The target is proteasome subunit beta from a Thermoproteota archaeon: MQVKNNGIYITGTTTVGITYKEGIILGADRRVSDAYNKKVAHKTGKKILQIDDHIVATIAGSVADAQFLIDQLRANAKLYKYYNNRPISVKSIANLASIILFNSRLFPYITEINIGGYDRYGPSLYTVDLLGSLTKEKYIARGSGSPYAMGLIEARYKPELELNEGIIIVVEALKSSISWDLFTGEGIDIAIVDKKGMRFLTEEEINYYISKVETEKR

The starting nanobody, numbered sequentially along its chain: QVQLVESGGGLVQAGGSLRLSCAASGADFDDLAMTWFRQAPGKEREFVAAVSASGSRTTYLPSVKGRFTISRDNAKNTVYLQMSSLKPEDTAVYYCGGSPLFVPRSSELIGYWGQGTQVTVSS

Co-folded model of the target and the binder:
Amino acid sequence: MQVKNNGIYITGTTTVGITYKEGIILGADRRVSDAYNKKVAHKTGKKILQIDDHIVATIAGSVADAQFLIDQLRANAKLYKYYNNRPISVKSIANLASIILFNSRLFPYITEINIGGYDRYGPSLYTVDLLGSLTKEKYIARGSGSPYAMGLIEARYKPELELNEGIIIVVEALKSSISWDLFTGEGIDIAIVDKKGMRFLTEEEINYYISKVETEKR
Amino acid sequence: QVQLVESGGGLVQAGGSLRLSCAASGADFDDLAMTWFRQAPGKEREFVAAVSASGSRTTYLPSVKGRFTISRDNAKNTVYLQMSSLKPEDTAVYYCGGSPLFVPRSSELIGYWGQGTQVTVSS
Repeated sequence: MQVKNNGIYITGTTTVGITYKEGIILGADRRVSDAYNKKVAHKTGKKILQIDDHIVATIAGSVADAQFLIDQLRANAKLYKYYNNRPISVKSIANLASIILFNSRLFPYITEINIGGYDRYGPSLYTVDLLGSLTKEKYIARGSGSPYAMGLIEARYKPELELNEGIIIVVEALKSSISWDLFTGEGIDIAIVDKKGMRFLTEEEINYYISKVETEKR
Repeated sequence: QVQLVESGGGLVQAGGSLRLSCAASGADFDDLAMTWFRQAPGKEREFVAAVSASGSRTTYLPSVKGRFTISRDNAKNTVYLQMSSLKPEDTAVYYCGGSPLFVPRSSELIGYWGQGTQVTVSS
């Protein structure tokens, strides 16, 4: 039955995450798509969201469901710090996301989330699917463009990556998804988390790495 | 990943005392709030006590407050329930639980459970 032919997908996306020597790197495209009407809904969608000073997530699927989940995680990170006088770990936030999604499995949030950060245990990256399945990963891609991104990450990834090497991999992966996936586009965002906390790359930094990737095709 | 093993249960006369232990294996014990629940035959699992990850906060079922004390030793990855002035109605299987959150009374947010230890209080 084509009840789903009304295009109930609210957004398509490509999100990626990798671990490197001193932290994690998350990347995502900026396009928000309406799969039902087969058009771009937004060109400036935020797909990388901060949970705490040292924890960041990428979201894929329903924007509303994912933002609600992130708000719950943010609230609980603040409560944890209040009760324990120290920040919550990346693993604990990932576990909480898994518990919330599993508890709603009969009426699931239509979302997948990558959670990454840097804590007293070092850098770590987790993925949680819409049914609450939790996996720790060295690298990951999610969303409609993920097959294109994962192919490049798999080909390039090595242990003990330096920061610039990792950013190049993320840029290559997202550019491949932008080129080939109908629902991925409108540029990229990149966030880094290390022992100093989280930061986004500036537009200038993103353009520098895009240019570097393009000249290496020579 | 985290495994919890309870011990210290047994038969005790009313008015007596027991100390339950829950040993954790695996990483992350220091990051978890720890809880005790109990389940009597034919009844639902009931919250008993909880302690925050840091040990700074505790909470108790009202009927056990003043008689039971929860504590934790993060160096030994162990949580304890000291039970005193035991009553026949305390007879149950006692379960240790772990959660990333301090959430008394909510078994839904317990991510890890032990196998349980039987406590029987005779008249």

Every structure and binding effect described here is computed rather than measured.

What does E108→K do to the nanobody's CDR3, where the glutamate's backbone hydrogen-bonds to target N103?

It is predicted to be helpful, and this mutant becomes the template, the design that receives further edits. Lysine keeps the backbone bond, while binder D28 and P100 lose some packing. The contacts do not explain the gain, though the reversed charge may contribute.

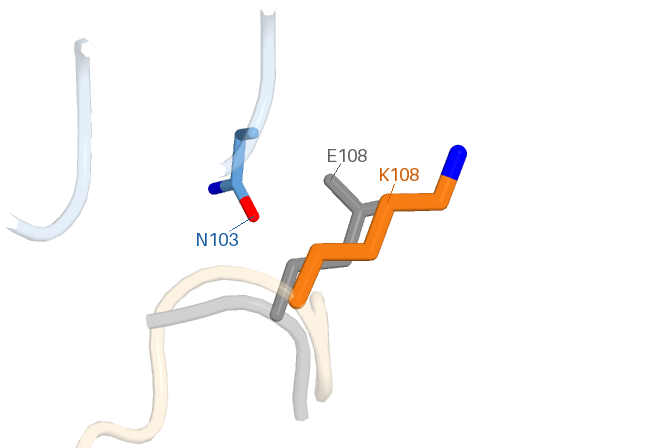
E108→K beside target N103, with the old side chain gray, the new one orange and the target blue. Dashes in these pictures mark polar contacts in a single prediction; the discussion ignores those that don't recur across predictions.

How does A53→W + K108→T fare, given that A53 rests against target Y80 and bonds through its backbone to target N84, as K108 does to target N103?

The mutant is far inferior by the score, so the template stays. It cannot be placed reliably on the target. Tryptophan may be too bulky for alanine's space, but neither edit is tested alone.

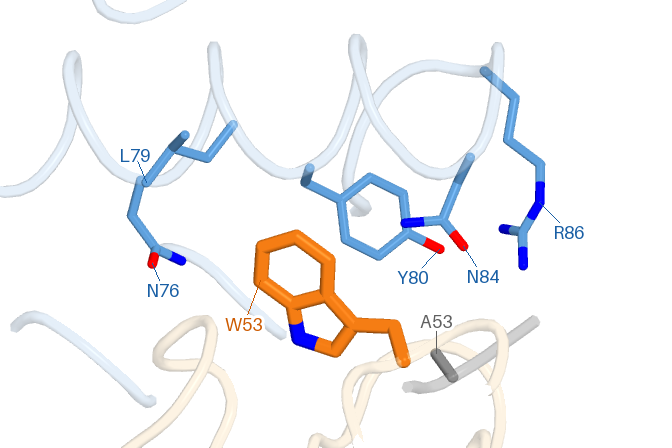
A53→W among target N76, L79, Y80, N84 and R86.

What about S52→M + F102→M, replacing a CDR2 serine that grazes target Y83 and N84 and a CDR3 ring that lies against Y83?

The pair is predicted to be very harmful and is dropped. No dependable binding arrangement emerges. Crowding at position 52, loss of the ring at 102, or both could be responsible.

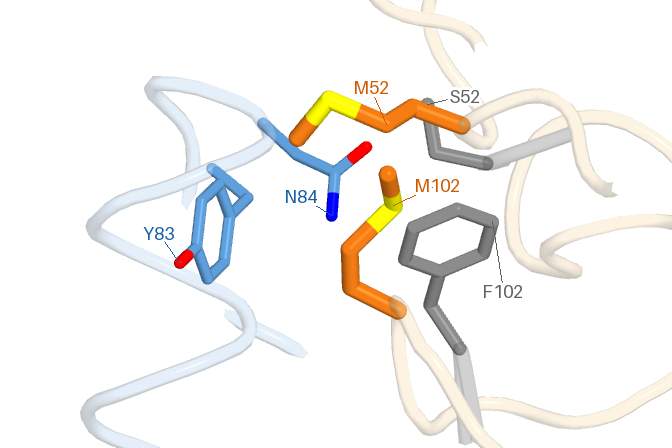
S52→M + F102→M with target Y83 and N84.

What if F102→L alone changes the ring lying against target Y83?

This is predicted to be deleterious, and phenylalanine stays. Leucine still meets Y83 and binder P100 regains contact with target L96 and I99, but binder D31 loses its salt bridge to target R86. A flat aromatic face probably suits the tyrosine better than an aliphatic chain does.

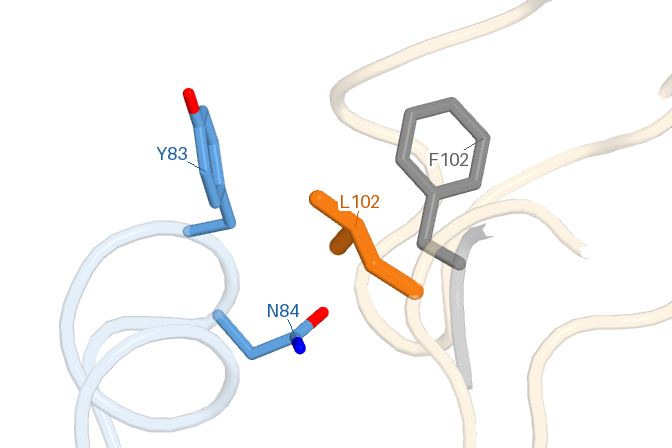
F102→L near target Y83 and N84.

In CDR1, D31 forms salt bridges with target R86 and R120, touches and hydrogen-bonds to target Y121, and bonds through its backbone to target Y80. What follows from D31→T + A53→L, which also changes the alanine against target Y80 and N84?

By the score the mutant is greatly inferior, and it is set aside. Its position on the target is uncertain. Threonine lacks the charge to pair with arginines, and leucine may overfill alanine's space, but their effects cannot be separated.

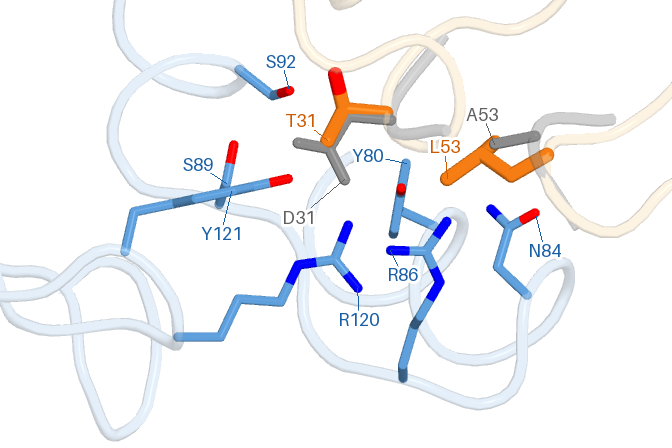
D31→T + A53→L laid onto the template's pose, with target Y80, N84, R86, S89, S92, R120 and Y121.

What happens with S52→N + R57→Y in CDR2, where the serine only brushes target Y83 and N84 and the arginine leans on Y83?

Together they are predicted to be beneficial, and both enter the template. N52 hydrogen-bonds to target N84 and the backbone of Y83, while Y57 keeps the packing against Y83. Binder D28 also settles against target K91, and binder P100 against target N95 and L96. Asparagine's longer polar reach and the pairing of two tyrosines are both plausible causes, though neither is isolated.

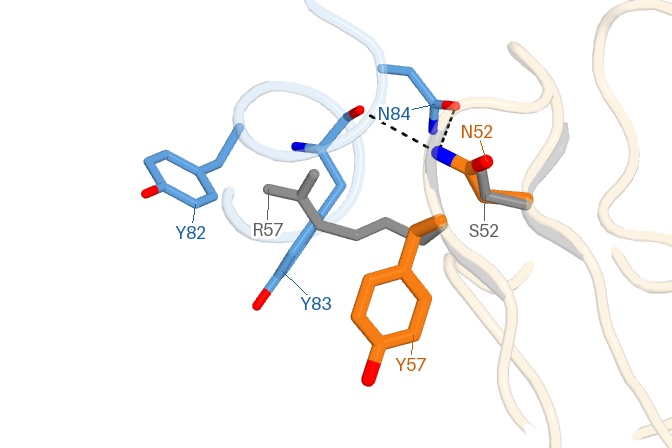
S52→N + R57→Y with target Y82, Y83 and N84.

Binder P100 sits against S92, N95, L96 and I99 on a target helix. What is the effect of P100→A?

It is predicted to be strongly deleterious, so proline remains. Alanine reaches only S92, and binder D28 no longer packs against target K91. Proline's ring probably both covers this partly hydrophobic surface and stiffens CDR3.

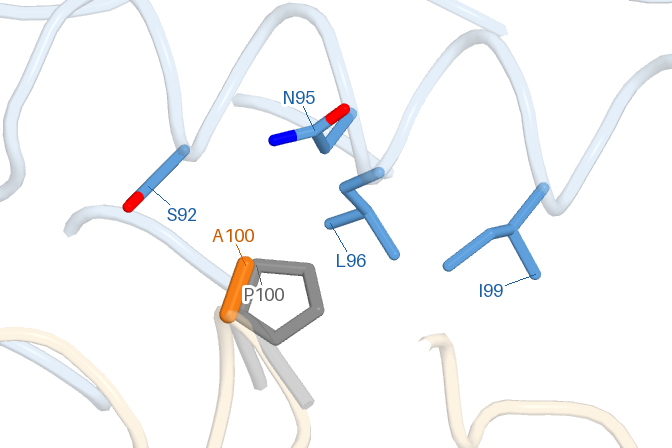
P100→A facing target S92, N95, L96 and I99.

Binder S54 hydrogen-bonds to target N84 through both backbone and side chain. What does S54→G change?

The edit is predicted to be neutral, and the template keeps serine. Glycine retains the backbone bond, and the backbones of binder P100 and F102 gain bonds to target N76. Either the hydroxyl contributes little or those bonds offset its loss.

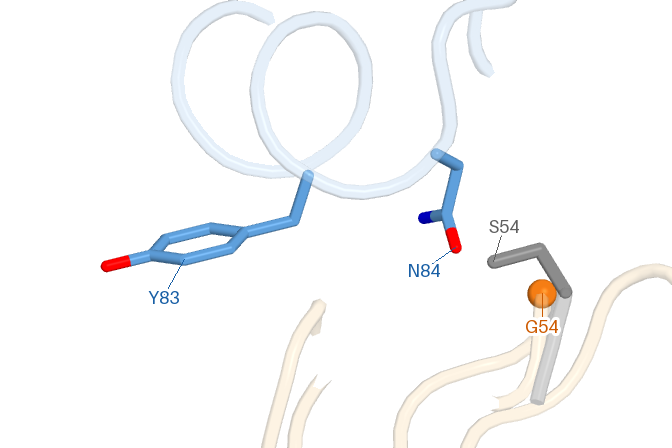
S54→G next to target Y83 and N84.

And Y112→N, which replaces a CDR3 tyrosine hydrogen-bonded to target N95?

It is predicted to be harmless but brings no clear gain, so it is not adopted. Asparagine makes no lasting contact with the target, while the same backbone bonds to target N76 appear. The tyrosine's bond therefore seems dispensable, or at least replaceable.

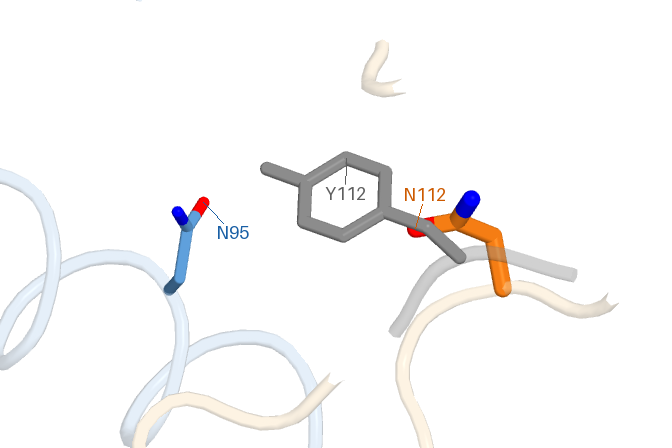
Y112→N with target N95.

How does K108→G turn out, when lysine's bond to target N103 comes from its backbone?

The mutant is inferior by the score, and lysine is retained. Glycine makes the same bond, so again the contacts leave the difference unexplained. Lost positive charge or a looser loop might account for it.

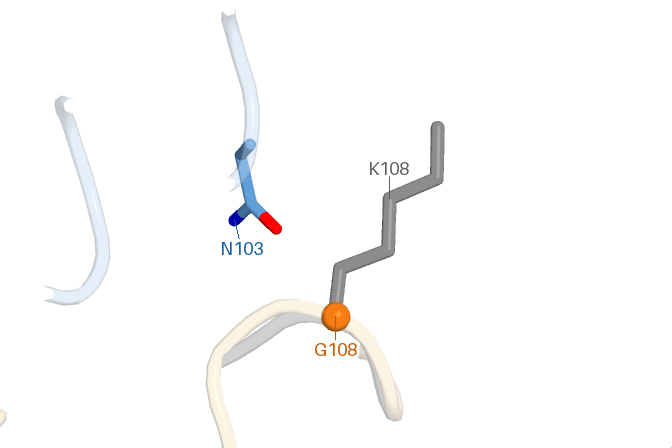
K108→G alongside target N103.

Binder N52 hydrogen-bonds to target N84 and the backbone of target Y83. What comes of N52→L?

This edit is predicted to be very harmful and is discarded. The mutant has no reliable placement on the target. Leucine is close to asparagine in size, but its side chain cannot hydrogen-bond, which suggests that the site needs polarity. The earlier double mutant with methionine here fits that reading.

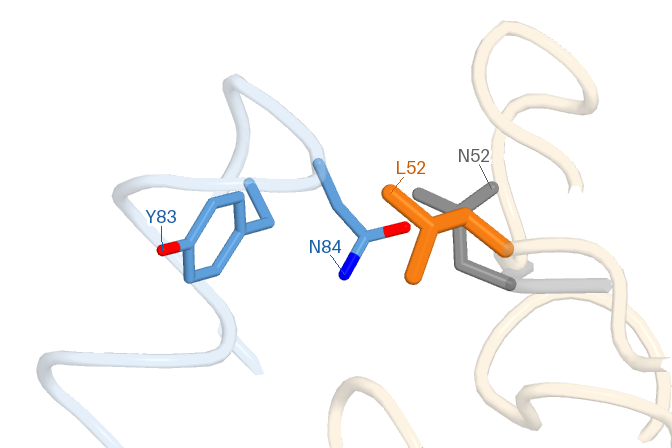
N52→L beside target Y83 and N84.

What does D31→Y do in place of the aspartate that engages target Y80, R86, R120 and Y121?

The change is predicted to be severely deleterious, leaving the template as it was. No trustworthy complex is modelled. Tyrosine removes the negative charge beside two arginines and adds bulk. Since the threonine-containing mutant also lacks that charge, the salt bridges probably matter.

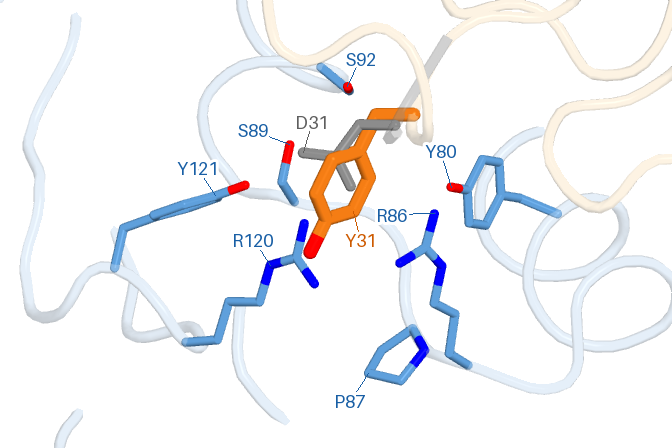
D31→Y amid target Y80, R86, P87, S89, S92, R120 and Y121.

In CDR3, L109 makes only glancing contact with target I99 and N103. Where does L109→F lead?

The mutant is far superior by the score and becomes the template. Phenylalanine packs against I99, and the backbones of binder P100 and F102 bond to target N76. Those bonds also appear in neutral mutants, so the likelier source of the gain is the larger ring covering hydrophobic surface that leucine scarcely reaches.

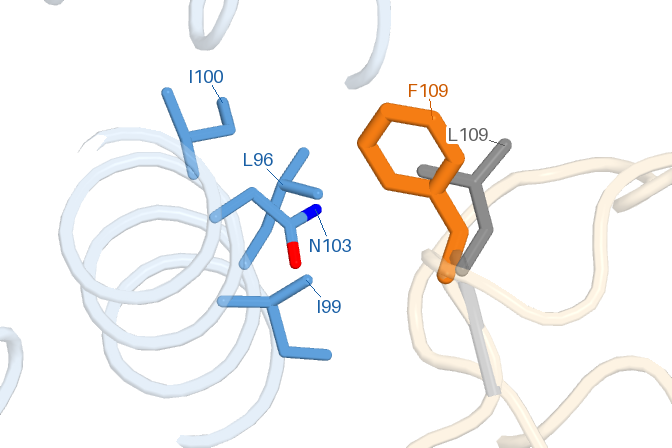
L109→F with target L96, I99, I100 and N103.

What about S54→T, where serine touches target N84 and bonds to it through backbone and side chain?

It is predicted to be neutral, and serine stays. Threonine preserves all these contacts, presumably because it also carries a hydroxyl and its extra methyl group finds room.

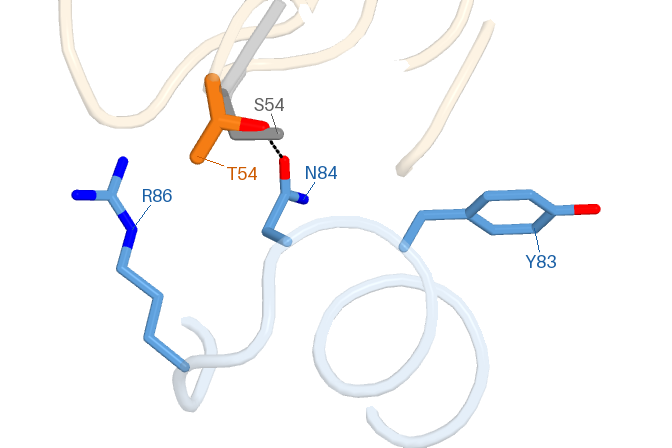
S54→T near target Y83, N84 and R86.

Which design comes out best overall?

It carries S52→N + R57→Y + E108→K + L109→F, has a confidently predicted interface and is far superior to the start by the score: QVQLVESGGGLVQAGGSLRLSCAASGADFDDLAMTWFRQAPGKEREFVAAVNASGSYTTYLPSVKGRFTISRDNAKNTVYLQMSSLKPEDTAVYYCGGSPLFVPRSSKFIGYWGQGTQVTVSS

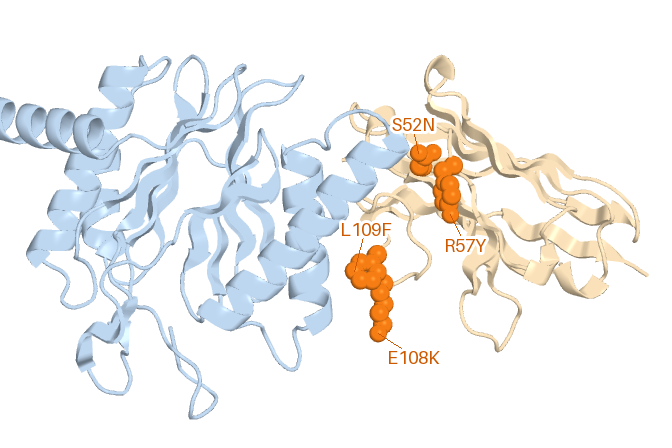
The final complex, with the target pale blue, the binder pale orange and side chains that differ from the start as orange spheres.

What does this target want from a binder?

The predictions favor an acidic side chain at binder position 31, facing target R86 and R120, and a compact hydrogen-bonding one at 52, beside target Y83 and N84. They favor proline at 100 and phenylalanine at 109 against the target helix bearing L96 and I99, and an aromatic ring at 102, perhaps also at 57, against target Y83. Lysine is the preferred residue among those tried at 108, while 54 and 112 tolerate the edits tested.

They argue against removing the charge at binder position 31, making 52 hydrophobic, trimming the rings at 100 or 102, or putting glycine at 108. Enlarging binder A53 also looks risky, although that evidence comes only from paired edits.